The starting design was an 85-residue helical minibinder that lay with its first two helices against a glutaredoxin domain-containing protein from Cuscuta epithymum.

Target sequence: MAEMVNDLANEHPVVLFRKDEECCQCESIISLVQGNYGASLQIYNLDEQEEGDAMKEHLQSLGQLPAVYMGGNHLGSTEELLSMSITGTLKPTLLQVGAIFL

Starting design: DDESEEERERRRRELLKILKEMFDYPDELEKKGKFTSKLRRIFKEFFDAFIEFISYGEDGDDDELFEKLRRTPEEMKRLMERVLA

Predicted structure:
Amino acid sequence: MAEMVNDLANEHPVVLFRKDEECCQCESIISLVQGNYGASLQIYNLDEQEEGDAMKEHLQSLGQLPAVYMGGNHLGSTEELLSMSITGTLKPTLLQVGAIFL
Amino acid sequence: DDESEEERERRRRELLKILKEMFDYPDELEKKGKFTSKLRRIFKEFFDAFIEFISYGEDGDDDELFEKLRRTPEEMKRLMERVLA
Repeated sequence: MAEMVNDLANEHPVVLFRKDEECCQCESIISLVQGNYGASLQIYNLDEQEEGDAMKEHLQSLGQLPAVYMGGNHLGSTEELLSMSITGTLKPTLLQVGAIFL
Repeated sequence: DDESEEERERRRRELLKILKEMFDYPDELEKKGKFTSKLRRIFKEFFDAFIEFISYGEDGDDDELFEKLRRTPEEMKRLMERVLA
């Protein structure tokens, strides 16, 4: 199952794995990444994935859901994205992984 | 100035502390089956305001919004002690 998660995470510069759309932290963070930075963000709702339960178990062994990957690497949860924005490292990292063009 | 940069770093540390204090409450409420529609709106509004403030963070001029964010964890702590107890 790790390979399936990693394959999905490597298809896009930034990937968010969440249980469903009712994640209240996620909407604001999605708005930050897509809206404020204009960055590419791929979102997977694990309740909609056929193998979603197995992916949830794998991701929960690494950390918490929601889970964020950047440049194919497990970053952590959405809290880490907010921390990076506060510290000013989010935009440079989005540029580095190719999530922002120009 | 060094004093301006020092103040910006203090605000960053305070924002990180606020984030850490507030971030886990939605999961805790969900696990206990107590995440009502009203509470979902309250946390959504908080995170929206939090993101709005950090989006303007380089200019840092909204002291009223920062003060609101800074007071929220203490108010929420009291509420969560009643709800999650």

From binder helix 1, R12, L15 and L16 rested against target I86, with L16 also reaching target S83, while L19 covered target E79 and L82. F23 lay across target Q25, T78 and E79, and its backbone formed a hydrogen bond to Q25. Binder D24 sat near the similarly charged target E79. Binder P26 and F47 met target C24 and Q25, and F35, in a binder loop, also touched C24. From helix 2, F50 and I54 contacted target I86, I51 lay against target S28, L32 and L82, and D48 and S55 formed hydrogen bonds to target S28 and N36, respectively.

The structures, and the effect of every sequence change, were computed rather than measured. All mutations were in the binder, and each design was built on and compared with the running best, initially the starting design.

Design 1, R12F/L16H/P26S, gave a large predicted loss. The binder could not be placed reliably on the target, so its new contacts were unknown. Histidine is more polar than the leucine that had lain against target S83 and I86, but the residues beside target I86 and C24 changed too, and no single cause could be assigned.

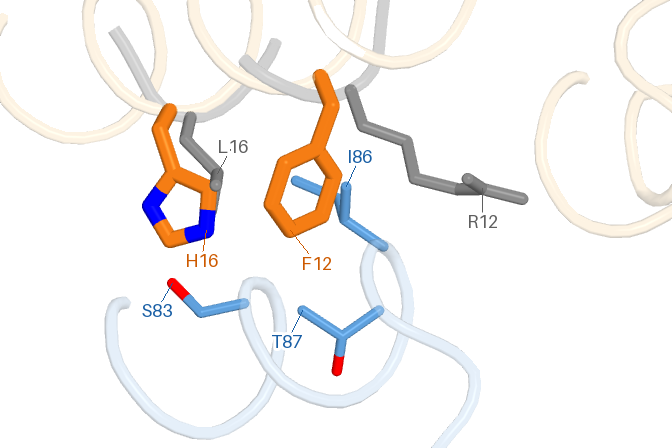
L16H and R12F near target S83, I86 and T87, with old side chains in gray, new ones in orange and target residues in blue. Only one of the repeated predictions is pictured each time, with dashes for its possible hydrogen bonds; the discussion ignores those that don't recur across predictions.

Design 2, L16D/F47L/F50Q, was disfavored by the calculation, and its position on the target was uncertain. Two hydrophobic neighbors of target I86 became charged or polar, and the ring against target C24 and Q25 gave way to a smaller side chain. Loss of nonpolar contact was a plausible explanation.

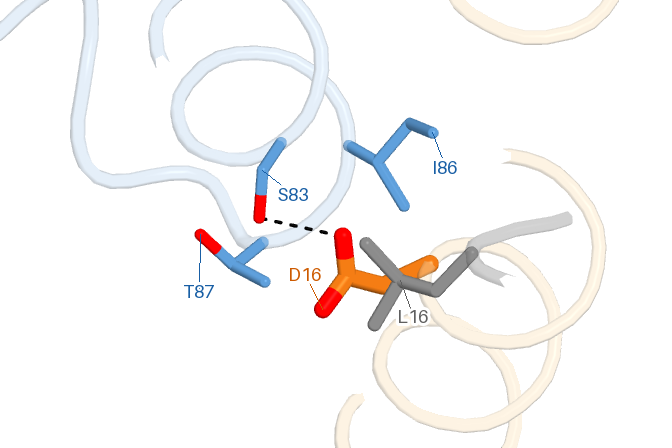
L16D beside target S83, I86 and T87.

With K20H/F23Q/F43L, design 3, the modelled interaction became much weaker and no dependable arrangement emerged. K20 and F43 had only grazed target E79 and C24, respectively, whereas F23 had spanned target Q25, T78 and E79. Replacing that broad ring with a flexible amide was the likeliest cause, although it was not tested alone.

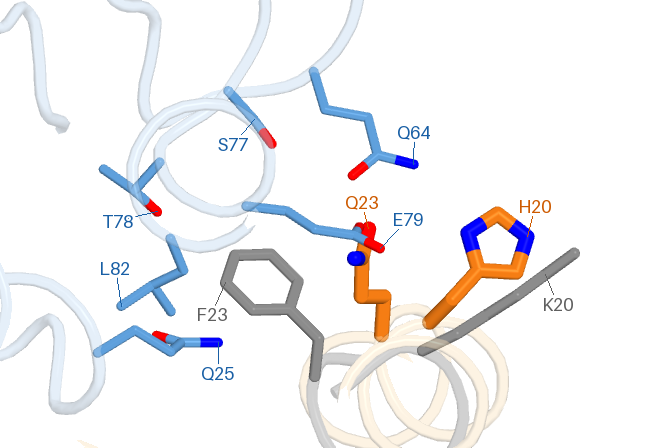
F23Q and K20H, overlaid on the earlier design's pose, with target Q25, T78, E79 and L82.

R12S/F23L/S55D, design 4, was predicted to be strongly deleterious. The resulting complex was too uncertain to interpret. Leucine kept position 23 hydrophobic but lacked a flat aromatic face, serine shortened the side chain that had reached target I86, and aspartate put a charge where S55 had bonded to target N36.

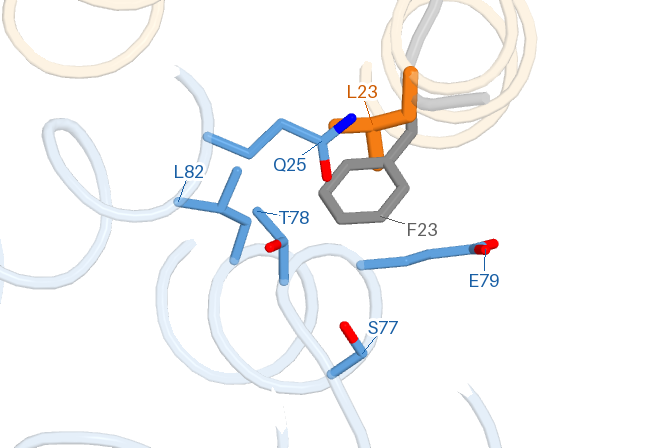
F23L among target Q25, S77, T78, E79 and L82.

For design 5, D48M/I51V, the predicted effect was strongly negative, with no well-defined binding mode. Methionine could not reproduce the hydrogen bond from D48 to target S28, and valine was one carbon smaller than the isoleucine against target S28, L32 and L82. Their separate effects could not be resolved.

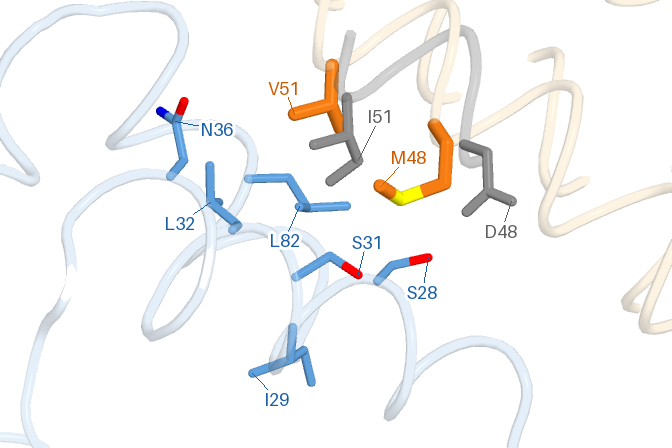
I51V and D48M near target S28, S31, L32 and L82.

Design 6, L15K/D48Q, brought a predicted loss. K15 still lay against target I86, but Q48 merely brushed target S28, where aspartate had formed a hydrogen bond. Elsewhere, binder L19 gained contact with target I86 and binder F47 with target S28. These additions apparently did not offset the altered polar contact, the new charge beside a hydrophobic residue, or both.

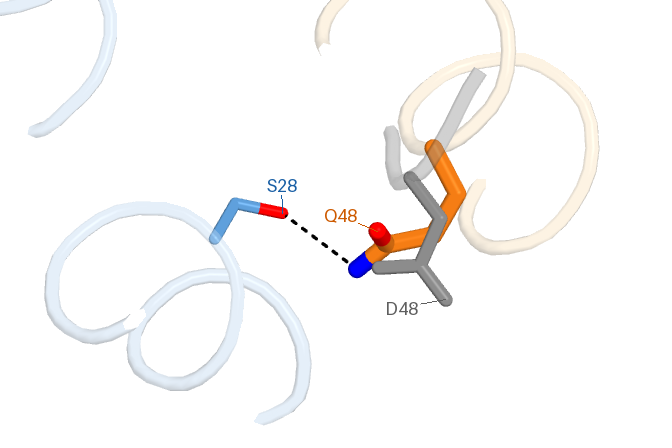
D48Q next to target S28.

The calculation strongly disfavored design 7, F23I/F35Y/F47K, and did not settle on a trustworthy complex. All three phenylalanines had contacted target C24 or Q25. Two rings were removed, one in exchange for a charged side chain, and the third acquired a hydroxyl group, which may together have disrupted the fit around those residues.

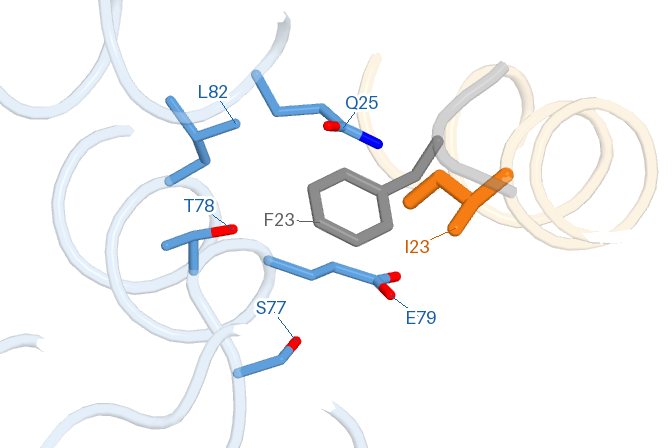
F23I, superimposed on the earlier design's pose, with target Q25, T78, E79 and L82.

Design 8, F23N/F50H, led to a large predicted loss and left the binder's placement in doubt. The phenylalanines had covered different parts of the site, F23 at target Q25, T78 and E79 and F50 at target I86. Smaller, more polar residues would be expected to bury less nonpolar surface in both places.

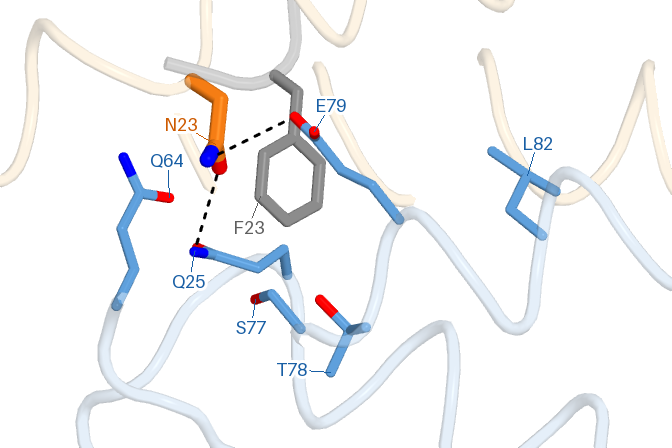
F23N near target Q25, T78, E79 and L82.

In design 9, K44Y/S55M, the modelled interaction was far weaker, and new contacts could not be read with confidence. K44 had made only glancing contact with target E27 and S28, and S55 had bonded to target N36. Bulkier residues may have crowded these positions, but the modest original contacts did not explain the size of the effect.

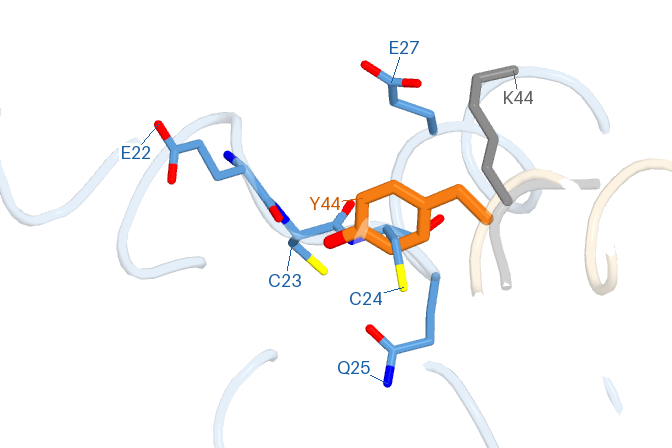
K44Y, laid onto the earlier design's pose, with target E22, C24, Q25 and E27.

Design 10, R12A/L15Y/L16E, had a strongly negative predicted effect and yielded no credible complex. All three helix 1 residues around target I86 changed at once, becoming shorter, bulkier and charged, respectively. Glutamate in particular would be a poor partner for an isoleucine, although its own contribution was not isolated.

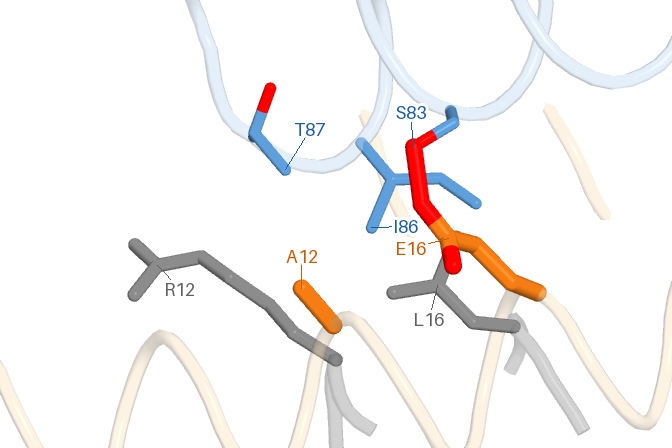
L16E and R12A beside target S83, I86 and T87.

L19S/F23M, design 11, was predicted to be deleterious, and the way it sat on the target remained unclear. Serine was probably too small and polar to replace leucine over target E79 and L82. Methionine retained hydrophobic character beside target Q25 and T78, but not the rigid shape of the ring.

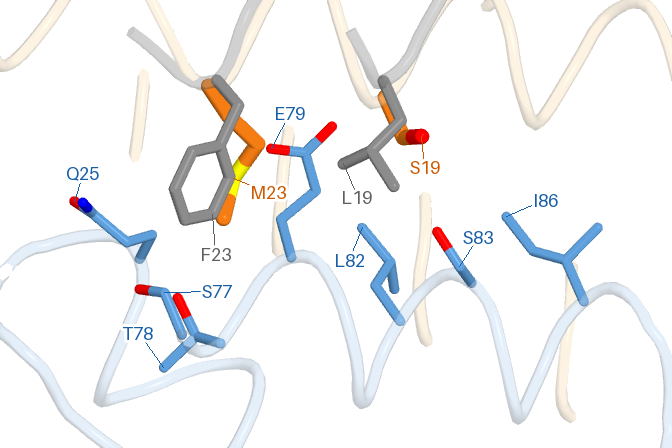
F23M and L19S with target Q25, T78, E79, L82 and S83.

Design 12, L15F/F50L, was strongly disfavored by the calculation. Both original residues had contacted target I86, and the variant could not be positioned with any certainty. Because the mutations simply exchanged a leucine and a phenylalanine, the result suggested that side-chain shape mattered at one or both positions, beyond hydrophobicity alone.

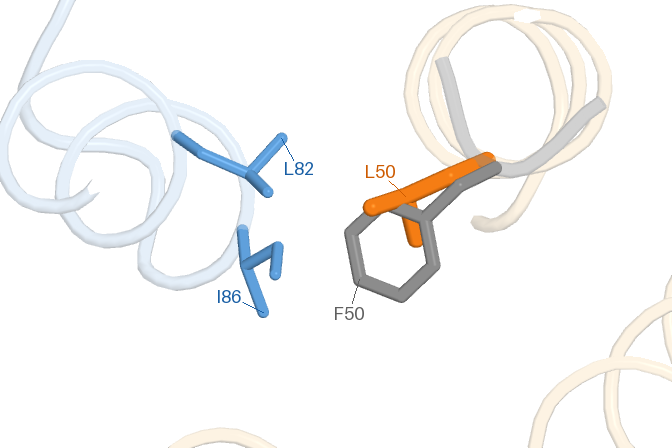
F50L next to target L82 and I86.

For F47Q/I51L, design 13, the predicted loss was large and the modelled complex unreliable. Glutamine removed the ring against target C24 and Q25. Leucine preserved the size of I51 but moved its branch point, possibly changing the fit against target S28, L32 and L82.

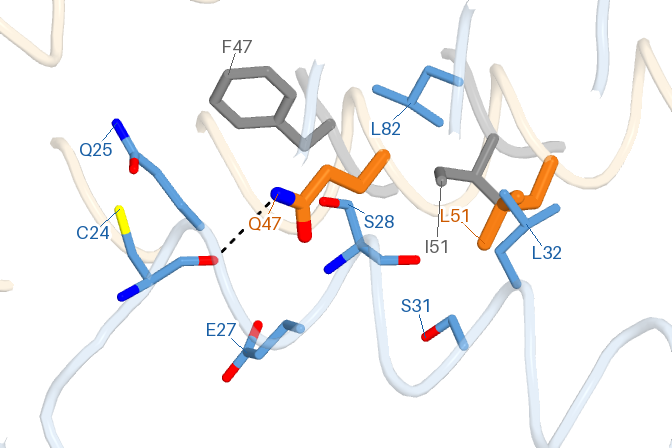
I51L and F47Q near target C24, Q25, S28, L32 and L82.

Design 14, R12K/I51V/S55A, produced a predicted gain and became the running best. K12 maintained the contact with target I86. V51 still met target S28 and L32, though not L82 in this model, and A55 only skimmed target L32 and N36, without the former hydrogen bond. Binder L16 gained contact with target T87, while binder F47 lost target C24 and D48 lost its hydrogen bond to target S28.

The contacts did not readily explain the gain, although smaller residues might have let the helices settle differently. Neither lost hydrogen bond appeared essential. The presence of I51V here also suggested that the loss in design 5 arose from D48M or from that particular combination.

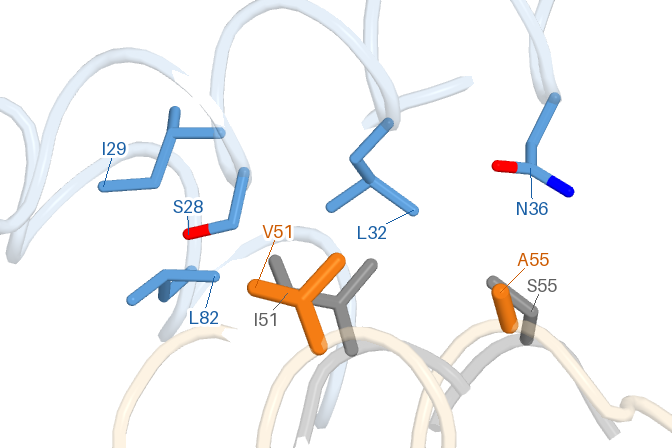
I51V and S55A with target S28, L32, N36 and L82.

With design 15, E21D/D27R, the modelled interaction became much stronger, and both mutations were carried forward in the new running best. Position 21 had no persistent target contact before or after. D27 had only grazed target Q64 and L65, whereas R27 lay against target Q64, formed a hydrogen bond to target S77 and made a salt bridge with target E79. Binder F23 gained contact with target L82, and binder K44 and F47 with target C24, which binder P26 no longer touched. Binder D24 also ceased to sit close to target E79.

Although D27R was not tested alone, it was the probable source of the gain. A long, positively charged side chain could reach and complement an acidic target residue that had previously faced a like charge.

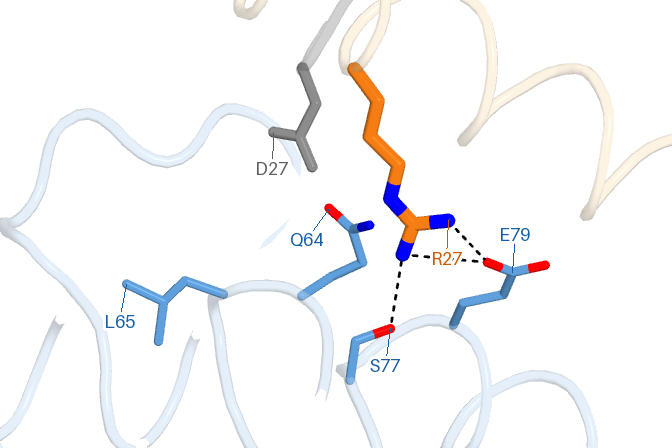
D27R with target Q64, L65, S77 and E79.

Design 16, F50I/I54A, was predicted to be strongly deleterious. In the running best, both residues had rested against target L82 and I86. I50 retained only I86, and A54 made just a marginal contact with target S85. The hydrogen bond from binder R27 to target S77 also disappeared, as did the contacts of binder K44 and F47 with target C24. Reducing the bulk over the hydrophobic patch seemed to have loosened the wider interface.

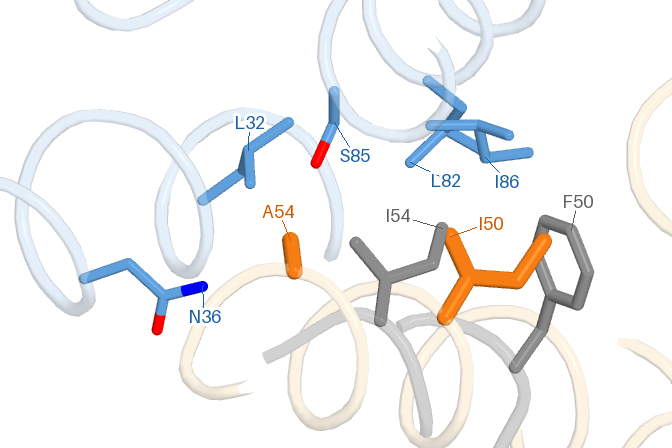
F50I and I54A near target L32, L82, S85 and I86.

The predicted effect of design 17, K38E/E81K, was negative. Neither position, in binder helices 2 and 3 respectively, contacted the target consistently before or after the charge reversals. Binder Y56 gained a hydrogen bond to target N36, while binder V51 lost a contact with target L82 that was present in the running best. Direct contacts did not account for the result, and any effect through the binder's fold or electrostatics remained speculative.

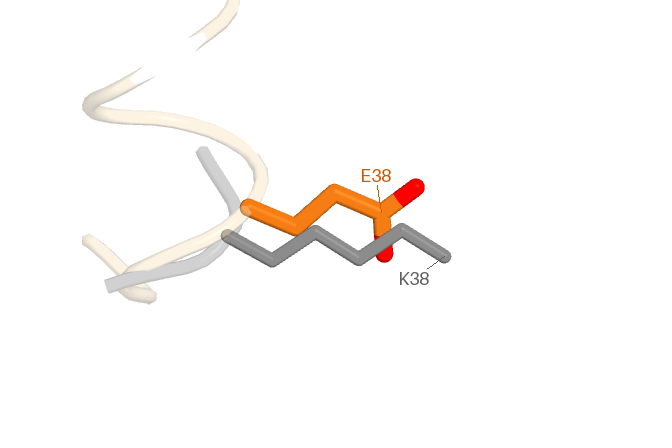
K38E, with no target residue close enough to be drawn.

Design 18, K20R/D48M/I54A, resulted in a large predicted loss. R20 formed a salt bridge with target E79, which lysine had hardly reached, and M48 lay against target E27, S28 and S31, where aspartate had only brushed S28. Binder P26 and F43 gained contact with target C24, and binder R40 bonded to the backbone of target E22. However, A54 gave up the close fit of isoleucine against target L82 and I86, only skimming S85 and I86. Binder V51 lost target L82, and R27 lost its bonds to target S77 and E79.

R20 may have competed with R27 for the same carboxylate, and both D48M and I54A had appeared in earlier disfavored designs. The added contacts evidently did not compensate for what was disturbed.

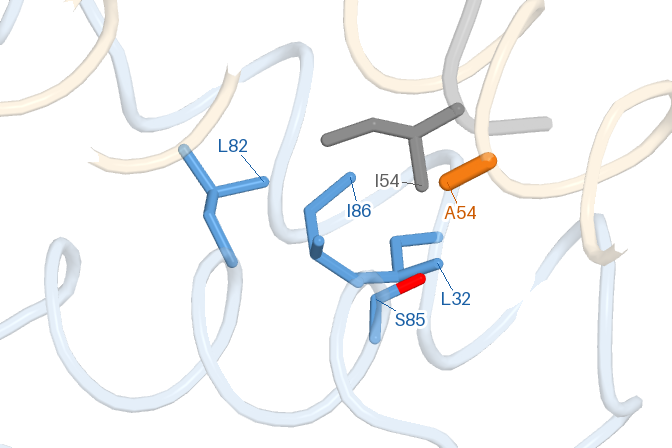
I54A with target L32, L82, S85 and I86.

Design 15 was the best overall. It carried R12K/E21D/D27R/I51V/S55A, had a confidently modelled interface and showed a large predicted gain over the starting design.

Final design: DDESEEERERRKRELLKILKDMFDYPRELEKKGKFTSKLRRIFKEFFDAFVEFIAYGEDGDDDELFEKLRRTPEEMKRLMERVLA

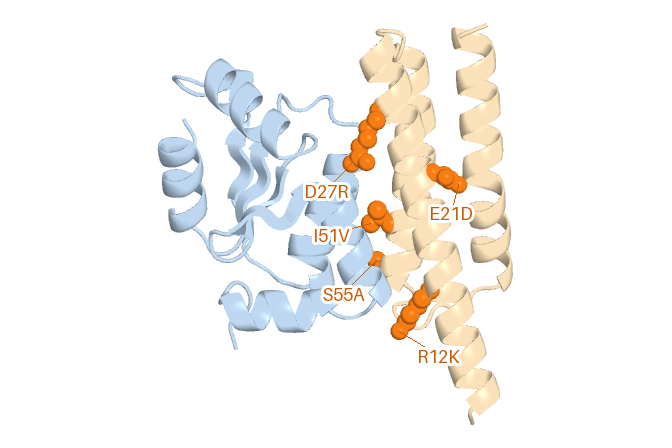
The whole final complex, with the target in pale blue, the binder in pale orange and side chains that differ from the start as orange spheres.

Taken together, the predictions favored close hydrophobic coverage of target L82 and I86, supplied by leucines at binder positions 15, 16 and 19, phenylalanine at 50 and isoleucine at 54, with lysine at 12 alongside. They favored phenylalanine at 23, over target Q25, T78, E79 and L82, and at 35 and 47, around target C24. Arginine at 27, engaging target Q64, S77 and E79, accompanied the largest predicted gain. Near target L32 and N36, compact valine and alanine at binder positions 51 and 55 were accommodated, and the original hydrogen bonds to target S28 and N36 were dispensable.

The calculations disfavored designs that put polar or charged residues in place of the interface leucines, replaced F23, F47 or F50 even with other hydrophobic residues, shortened I54, placed methionine at 48 or 55, or added a second arginine at target E79. Because every design combined several mutations, these preferences were inferences from recurring patterns and modelled contacts.